# Side-chain replacements in a minibinder against an alanyl-tRNA synthetase domain

The target is an alanyl-tRNA synthetase class IIc N-terminal domain-containing protein from Actinomyces.

Target sequence: MNAKDLPPTDLLYNDDPYAAECEASVIAASGDDLVLDRTVFYPEGGGQAADSGTLNGIPVHRLERVTISERSTPEGIPIPLESTVVHTVPDHGLVAGDRAHLVLDWERSRSPAAGLTCGA

Starting binder sequence: GPTLRELRRKYRRYFRRIEVEYHGKGRPELRLILRSGSTVTAESVRNMDDVDRKLRMIARILEAAQ

Backbone model:
């Protein structure tokens, strides 16, 4: 209970795979690393390259997923599998509580490694 | 680069357990048990410097999330 856990990121591509932008709130900021409450970016993982795009017009340098495979509430009830997505954005200038605008670069994000090139 | 024993000591205040595990894809994963008891996984570590970087990233986010 009193020890810290990772904040979850709502993965919008699970709900709308064609979402190309969103607004998000910064949950945690440390150096160039940001955790947001939501994201349109698919992080690196599973042998696939991460999406490309911008945060407040700044190119996102790295997207990393940290998957929470198990946690429980103080009541002992299991919580569903969650992810934290860390956005590395050089010189973003943001702090927790700030808003960020995310824009997906579809052209770069549709690499052959991603495996999906669907008609709009 | 650093050894896993050194990294376990370096980051002990954040993690109950630090393991590097293979899952059949050629690159191992970083598997952690946080001080909260939560189990977390970070993918695709290449070497111990990469493990150190990911541990530092996670530790710093844990600090910042409060």
């Amino acid at each position: 209970m009193n020890a810290k856990d990772l904040p979850p990121t709502d993965l919008l591509y699970n709900d709308d795979p064609y979402a190309a932008e969103c607004e998000a709130s910064v949950i945690a900021a440390s150096g160039d690393d940001l955790v947001l409450d939501r994201t349109v970016f698919y992080p690196e993982g599973g042998g696939q390259a991460a999406d490309s795009g911008t945060l407040n017009g700044i190119p996102v340098h790295r997207l990393e997923r940290v998957t929470i495979s198990e946690r429980s509430t103080p009541e002992g009830i299991p919580i569903p599998l969650e992810s934290t997505v860390v956005h590395t954005v050089p010189d973003h200038g943001l702090v927790a509580g700030d808003r960020a605008h995310l824009v997906l670069d579809w052209e770069r994000s549709r690499s052959p490694a991603a495996g999906l090139t669907c008609g709009a | 680069g650093p050894t896993l024993r050194e990294l376990r000591r370096k980051y002990r205040r954040y993690f109950r357990r630090i393991e590097v595990e293979y899952h059949g894809k050629g690159r191992p994963e970083l598997r952690l048990i946080l001080r909260s008891g939560s189990t977390v996984t970070a993918e695709s570590v290449r070497n111990m410097d990469d493990v150190d970087r990911k541990l530092r990233m996670i530790a710093r986010i844990l600090e910042a999330a409060q």

All structures and binding effects described here are computed, and none has been measured.

## S38D/L62F

What happens with S38D in the binder's third strand and L62F in its second helix?

Prediction: The pair is strongly deleterious. In the starting design, which remains the running best, S38 hydrogen-bonds to target D5 and L62 packs against target D5 and L6. The variant docks differently, with D38 forming a salt bridge to target R65 and F62 resting on target I79 and L81. Repulsion between two aspartates may disfavor the original arrangement.

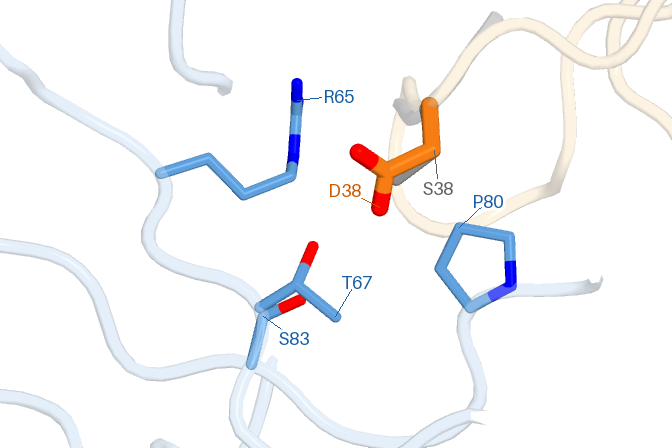
S38D with target R65, T67, P80 and S83, the old binder overlaid on the new pose (old side chain gray, new orange, target blue). The close-ups each come from a single predicted structure, whose polar contacts are dashed; some don't hold up in repeat predictions, and the text doesn't count them.

## R35S/R60Y

How does the binder respond to R35S in a loop and R60Y in helix 2?

Prediction: It binds far more weakly, with no reliable pose. R35 only grazes target A3, and R60 target S30, so these contacts do not explain the loss.

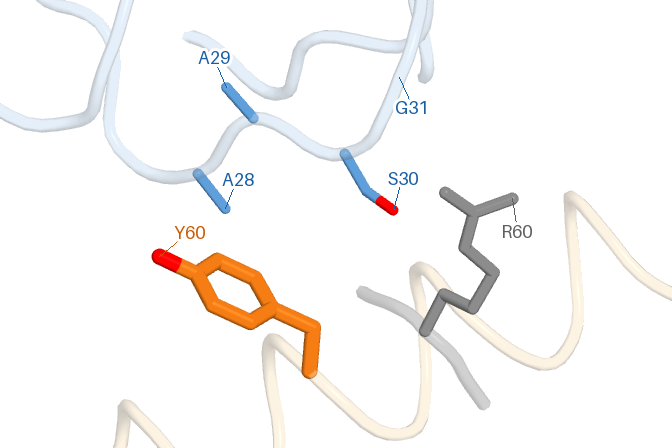
R60Y with target A28, A29, S30 and G31.

## M57R

What does M57R, alone in helix 2, do?

Prediction: It greatly destabilizes the complex, leaving the pose uncertain. M57 packs against target E64 and V86. Arginine could in principle pair with the glutamate, but its charge probably suits the valine surface poorly, and target R62 is nearby.

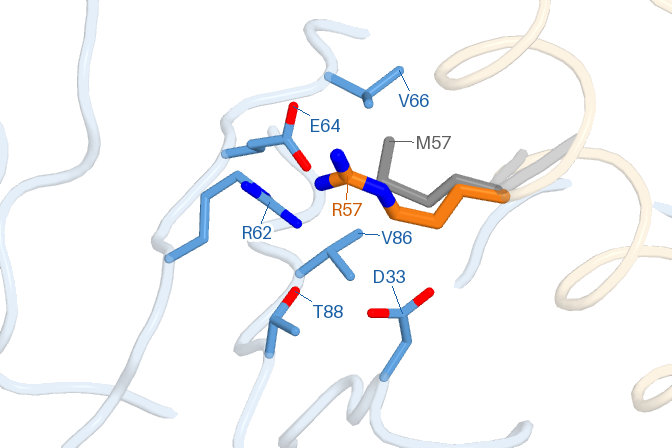
M57R overlaid on the earlier pose, with target R62, E64, V66 and V86.

## K54S/A64V

What about two replacements in helix 2, K54S/A64V?

Prediction: Binding is much weaker, and no pose is convincing. Serine cannot reproduce the salt bridge from K54 to target E64. Valine adds bulk where A64 skims target A28 and A29, and it favors helices less than alanine. Either could be responsible.

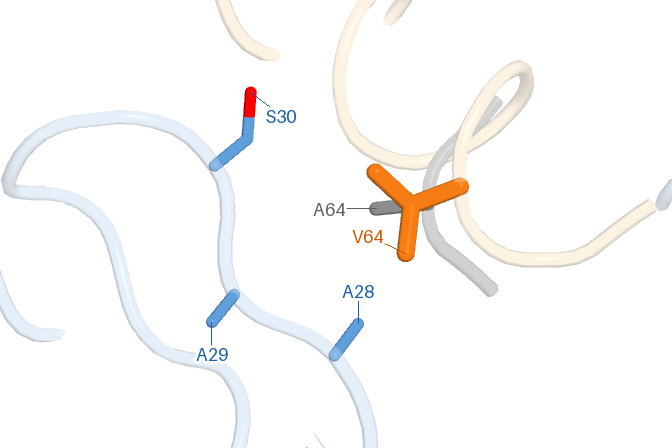
A64V overlaid on the earlier pose, with target A28, A29 and S30.

## S36Y/T41W

How do the aromatic replacements S36Y, in a loop, and T41W, in strand 3, fare?

Prediction: They are highly deleterious, and the model cannot place the binder with confidence. S36 packs on target A3 and hydrogen-bonds to target D5, while T41 pairs backbone to backbone with target T67. Large rings may obstruct such close approaches.

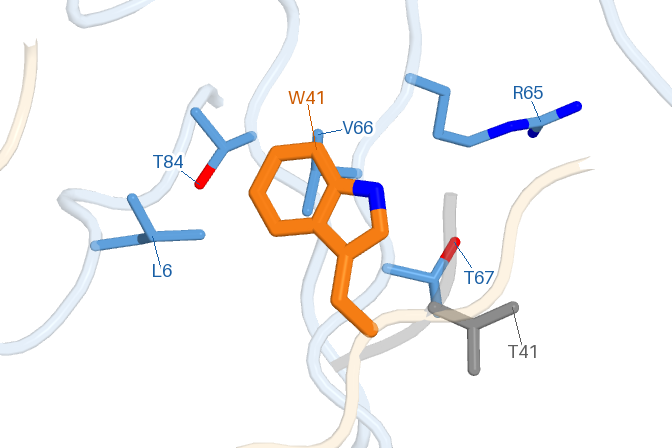
T41W overlaid on the earlier pose, with target R65, V66 and T67.

## A42V/S44N

What follows from A42V in strand 3 and S44N in the adjoining loop?

Prediction: The variant binds more tightly and becomes the running best. A42 only brushes target R65, whereas V42 packs against target E64 and V66. Neither S44 nor N44 holds a steady contact. Valine, which suits strands and offers more nonpolar surface, is the likelier contributor, though it is not tested alone.

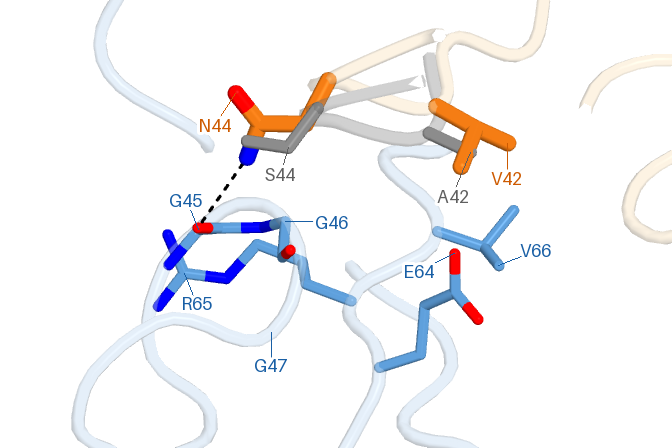
A42V/S44N with target G45, E64, R65 and V66.

## L34F/A64W

What is the effect of L34F in strand 2 with A64W in helix 2?

Prediction: The complex is greatly destabilized. L34 lightly touches target K4, D5 and L6, as A64 does target I27, A28 and A29. The variant adopts another pose, with F34 on target I79 and P80 and W64 on target R71. The original arrangement may lack room for one or both rings.

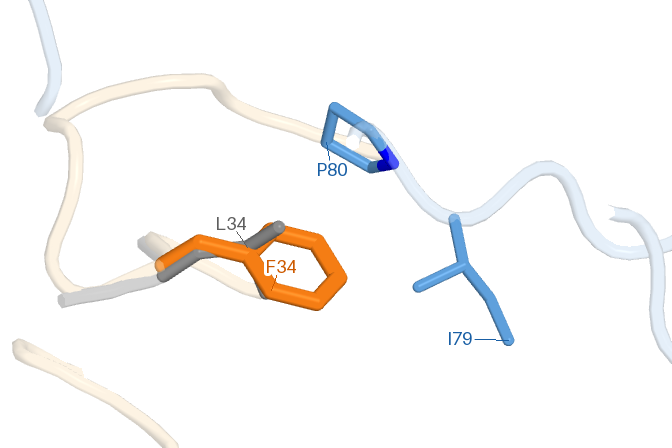
L34F with target I79 and P80, the old binder overlaid on the new pose.

## A65I

What does A65I do at the end of helix 2?

Prediction: It is beneficial and joins the running best. Like alanine, I65 packs on target P7, and it adds a backbone hydrogen bond to target K4. Elsewhere, S36 gains packing on target D5, T39 a backbone hydrogen bond with target E70, and N44 a hydrogen bond to target E44. The larger nonpolar side chain may seat the whole binder better.

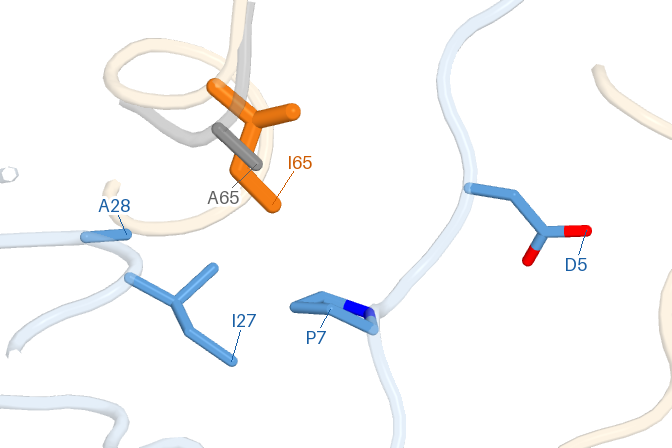
A65I with target D5, P7, I27 and A28.

## S38T/K54Y

How does S38T in strand 3 combine with K54Y in helix 2?

Prediction: The variant binds much more weakly. T38 keeps serine's hydrogen bond to target D5 but loses its packing on target R71. Y54 trades the salt bridge with target E64 for a hydrogen bond and packing on target E64 and V66. The pose shifts, T39 loses its backbone bonds to target S69 and E70, and binder D50 approaches the like-charged target E64. The new tyrosine contacts apparently cannot compensate.

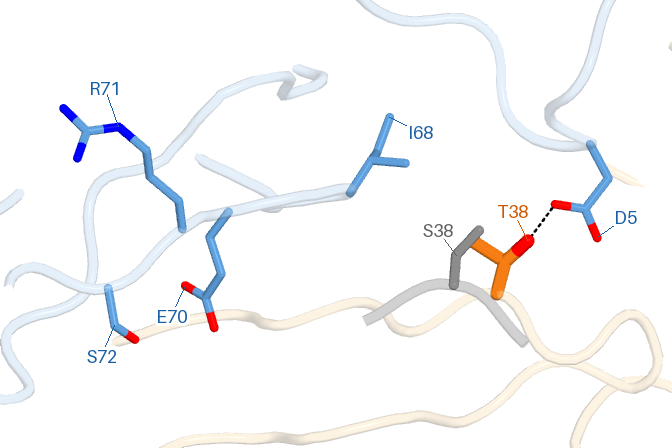
S38T with target D5, I68, E70 and R71.

## T39N/V40L

What happens when neighbors in strand 3 change, as in T39N/V40L?

Prediction: The pair stabilizes the complex and enters the running best. V40 packs on target L6 and V66, and the longer L40 also reaches target I68. N39 gives up threonine's backbone bonds to target S69 and E70, only grazing target T67 and I68. Fuller hydrophobic packing may outweigh those bonds, although neither replacement is isolated.

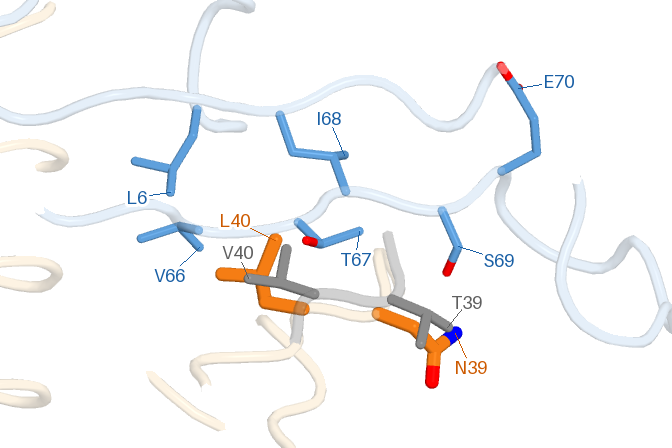
T39N/V40L with target L6, V66, I68, S69 and E70.

## R60F/I65T

Where does R60F/I65T, in helix 2, leave the design?

Prediction: Binding is far weaker. F60 packs on target S30, which arginine hardly touches, and T65 rests on target P7, whereas I65 in the running best packs on target K4. V42 and M57 both lose their packing on target E64, and binder D50 nears that negative charge. The smaller, polar threonine may anchor the helix less well, but F60 could also contribute.

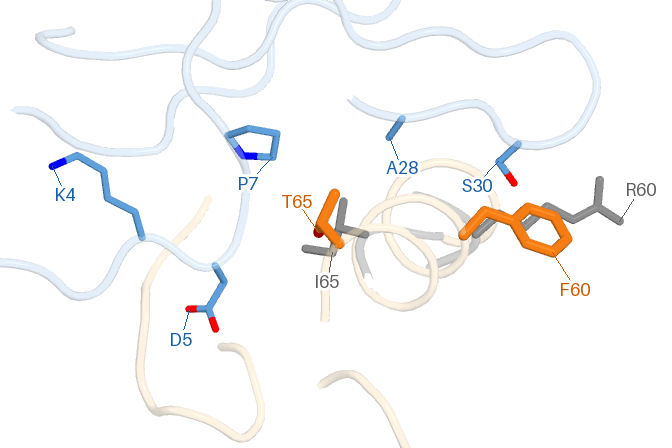
R60F/I65T with target K4, P7, A28 and S30.

## R53V/E63T

What comes of R53V/E63T, also in helix 2?

Prediction: These replacements are strongly deleterious. R53 forms a salt bridge with target E64 and packs on target R62 despite their like charges. V53 only grazes target R62, and T63 loses glutamate's faint contact with target K4. The missing bridge is a plausible cause, as are two β-branched residues in a helix.

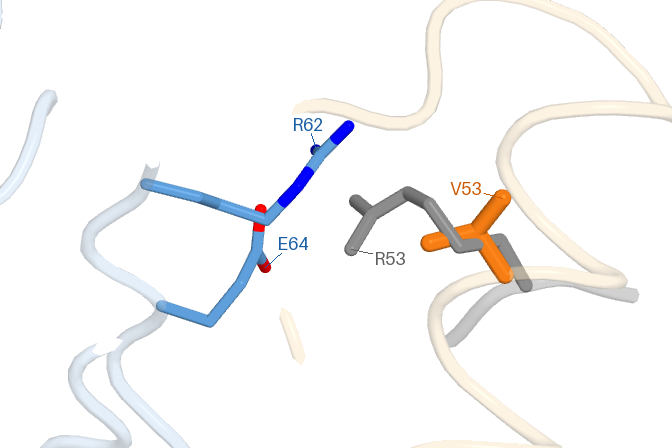
R53V with target R62 and E64.

## I61L

Does side-chain branching matter in helix 2, as tested by I61L?

Prediction: The replacement is neutral, and the running best keeps I61. Isoleucine packs on target L6 and V35, leucine on target V35 and V86. Meanwhile I65 gains target A28 and L40 loses target L6. This hydrophobic patch seems to accept either shape.

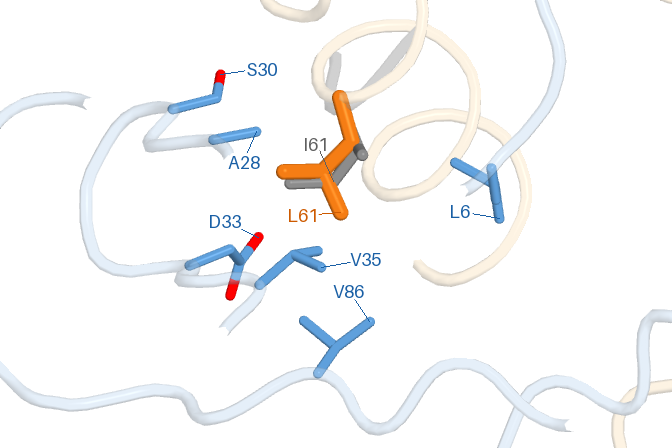
I61L with target L6, V35 and V86.

## N39S/A64E

What do N39S in strand 3 and A64E in helix 2 bring?

Prediction: They severely destabilize the complex, and no dependable pose emerges. N39 makes only light contact with target T67 and I68, as does A64 with target A28, A29 and S30. Glutamate may be too long or too polar beside those small residues, though the contacts alone do not settle it.

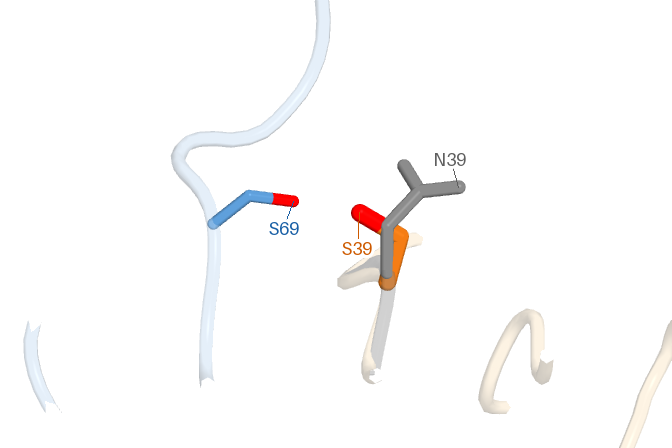
N39S overlaid on the earlier pose, with target S69.

## L40S/A64E

And if A64E is paired with L40S in strand 3?

Prediction: This variant also binds far more weakly, with an unresolved pose. Serine removes the hydrophobic side chain that packs on target L6, V66 and I68. Because E64 appears in both this binder and the previous one, the loss cannot be assigned to S40.

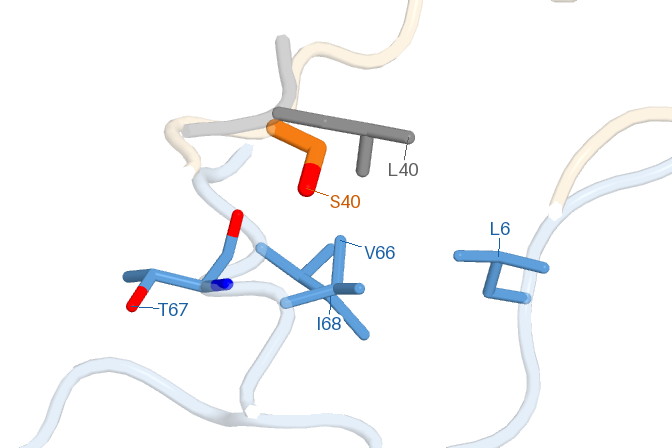
L40S overlaid on the earlier pose, with target L6, V66, T67 and I68.

## E43N/R46H

How do E43N in strand 3 and R46H in the following loop affect binding?

Prediction: Their combined effect is neutral, so the running best stands. Both E43 and N43 just brush target E64. H46 has no steady contact, whereas R46 forms a salt bridge with target E44, suggesting that this bridge contributes little.

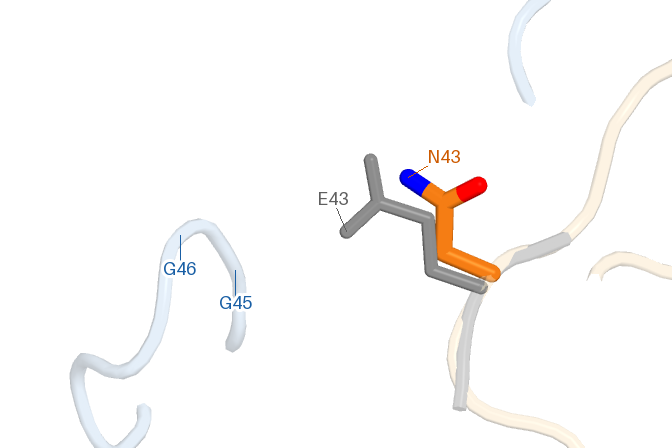
E43N with target G45 and G46.

## L34E/L40A

What results from L34E in strand 2 and L40A in strand 3?

Prediction: Binding is about unchanged, and neither replacement is kept. A40 retains only faint contacts where leucine packs on target L6, V66 and I68. E34 packs on target N2, whereas L34 grazes target K4 and D5. The pose shifts: S36 and S38 lose their hydrogen bonds to target D5, while Y14 and L62 gain packing on target M1. These new contacts may offset the losses.

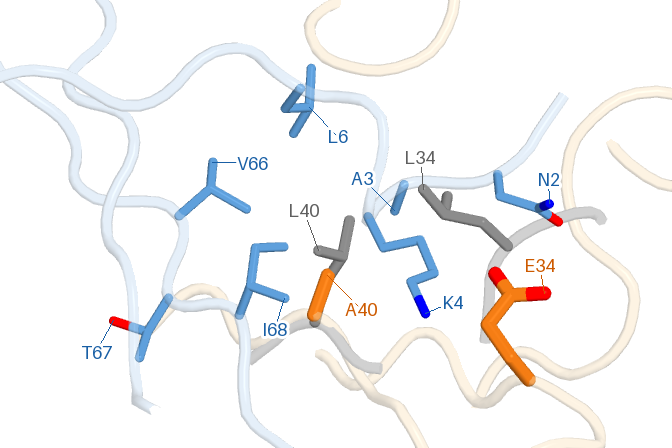
L34E/L40A with target N2, K4, L6, V66 and I68.

## What the target wants from a binder

The best design overall carries T39N/V40L/A42V/S44N/A65I. It is predicted to bind far more tightly than the starting design, with a confidently modelled interface.

Final binder sequence: GPTLRELRRKYRRYFRRIEVEYHGKGRPELRLILRSGSNLTVENVRNMDDVDRKLRMIARILEAIQ

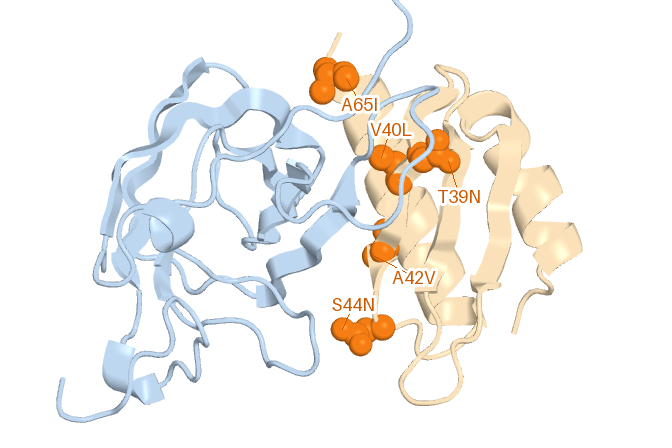
The final complex, with the target pale blue, the binder pale orange and side chains that differ from the start as orange spheres.

The predictions favor a binder strand that pairs with the target through T41 and target T67, flanked by aliphatic L40 and V42 over target L6, E64, V66 and I68. Along helix 2 they favor nonpolar M57, I58, I61, L62 and I65, covering target V86, V66, V35, L6 and K4. Leucine serves about equally well at binder position 61, and alanine at 40 is tolerated alongside E34 in a shifted pose.

The favored polar contacts come from small S36 and S38, hydrogen-bonding to target D5, and positive R53 and K54, bridging to target E64. The bridge from R46 appears dispensable.

Arginine at binder position 57 is the clearest thing to avoid. The predictions also argue against enlarging A64, replacing R53, K54 or R60, or putting aromatic rings at binder positions 34, 36, 41 and 62, though all of that evidence comes from paired replacements.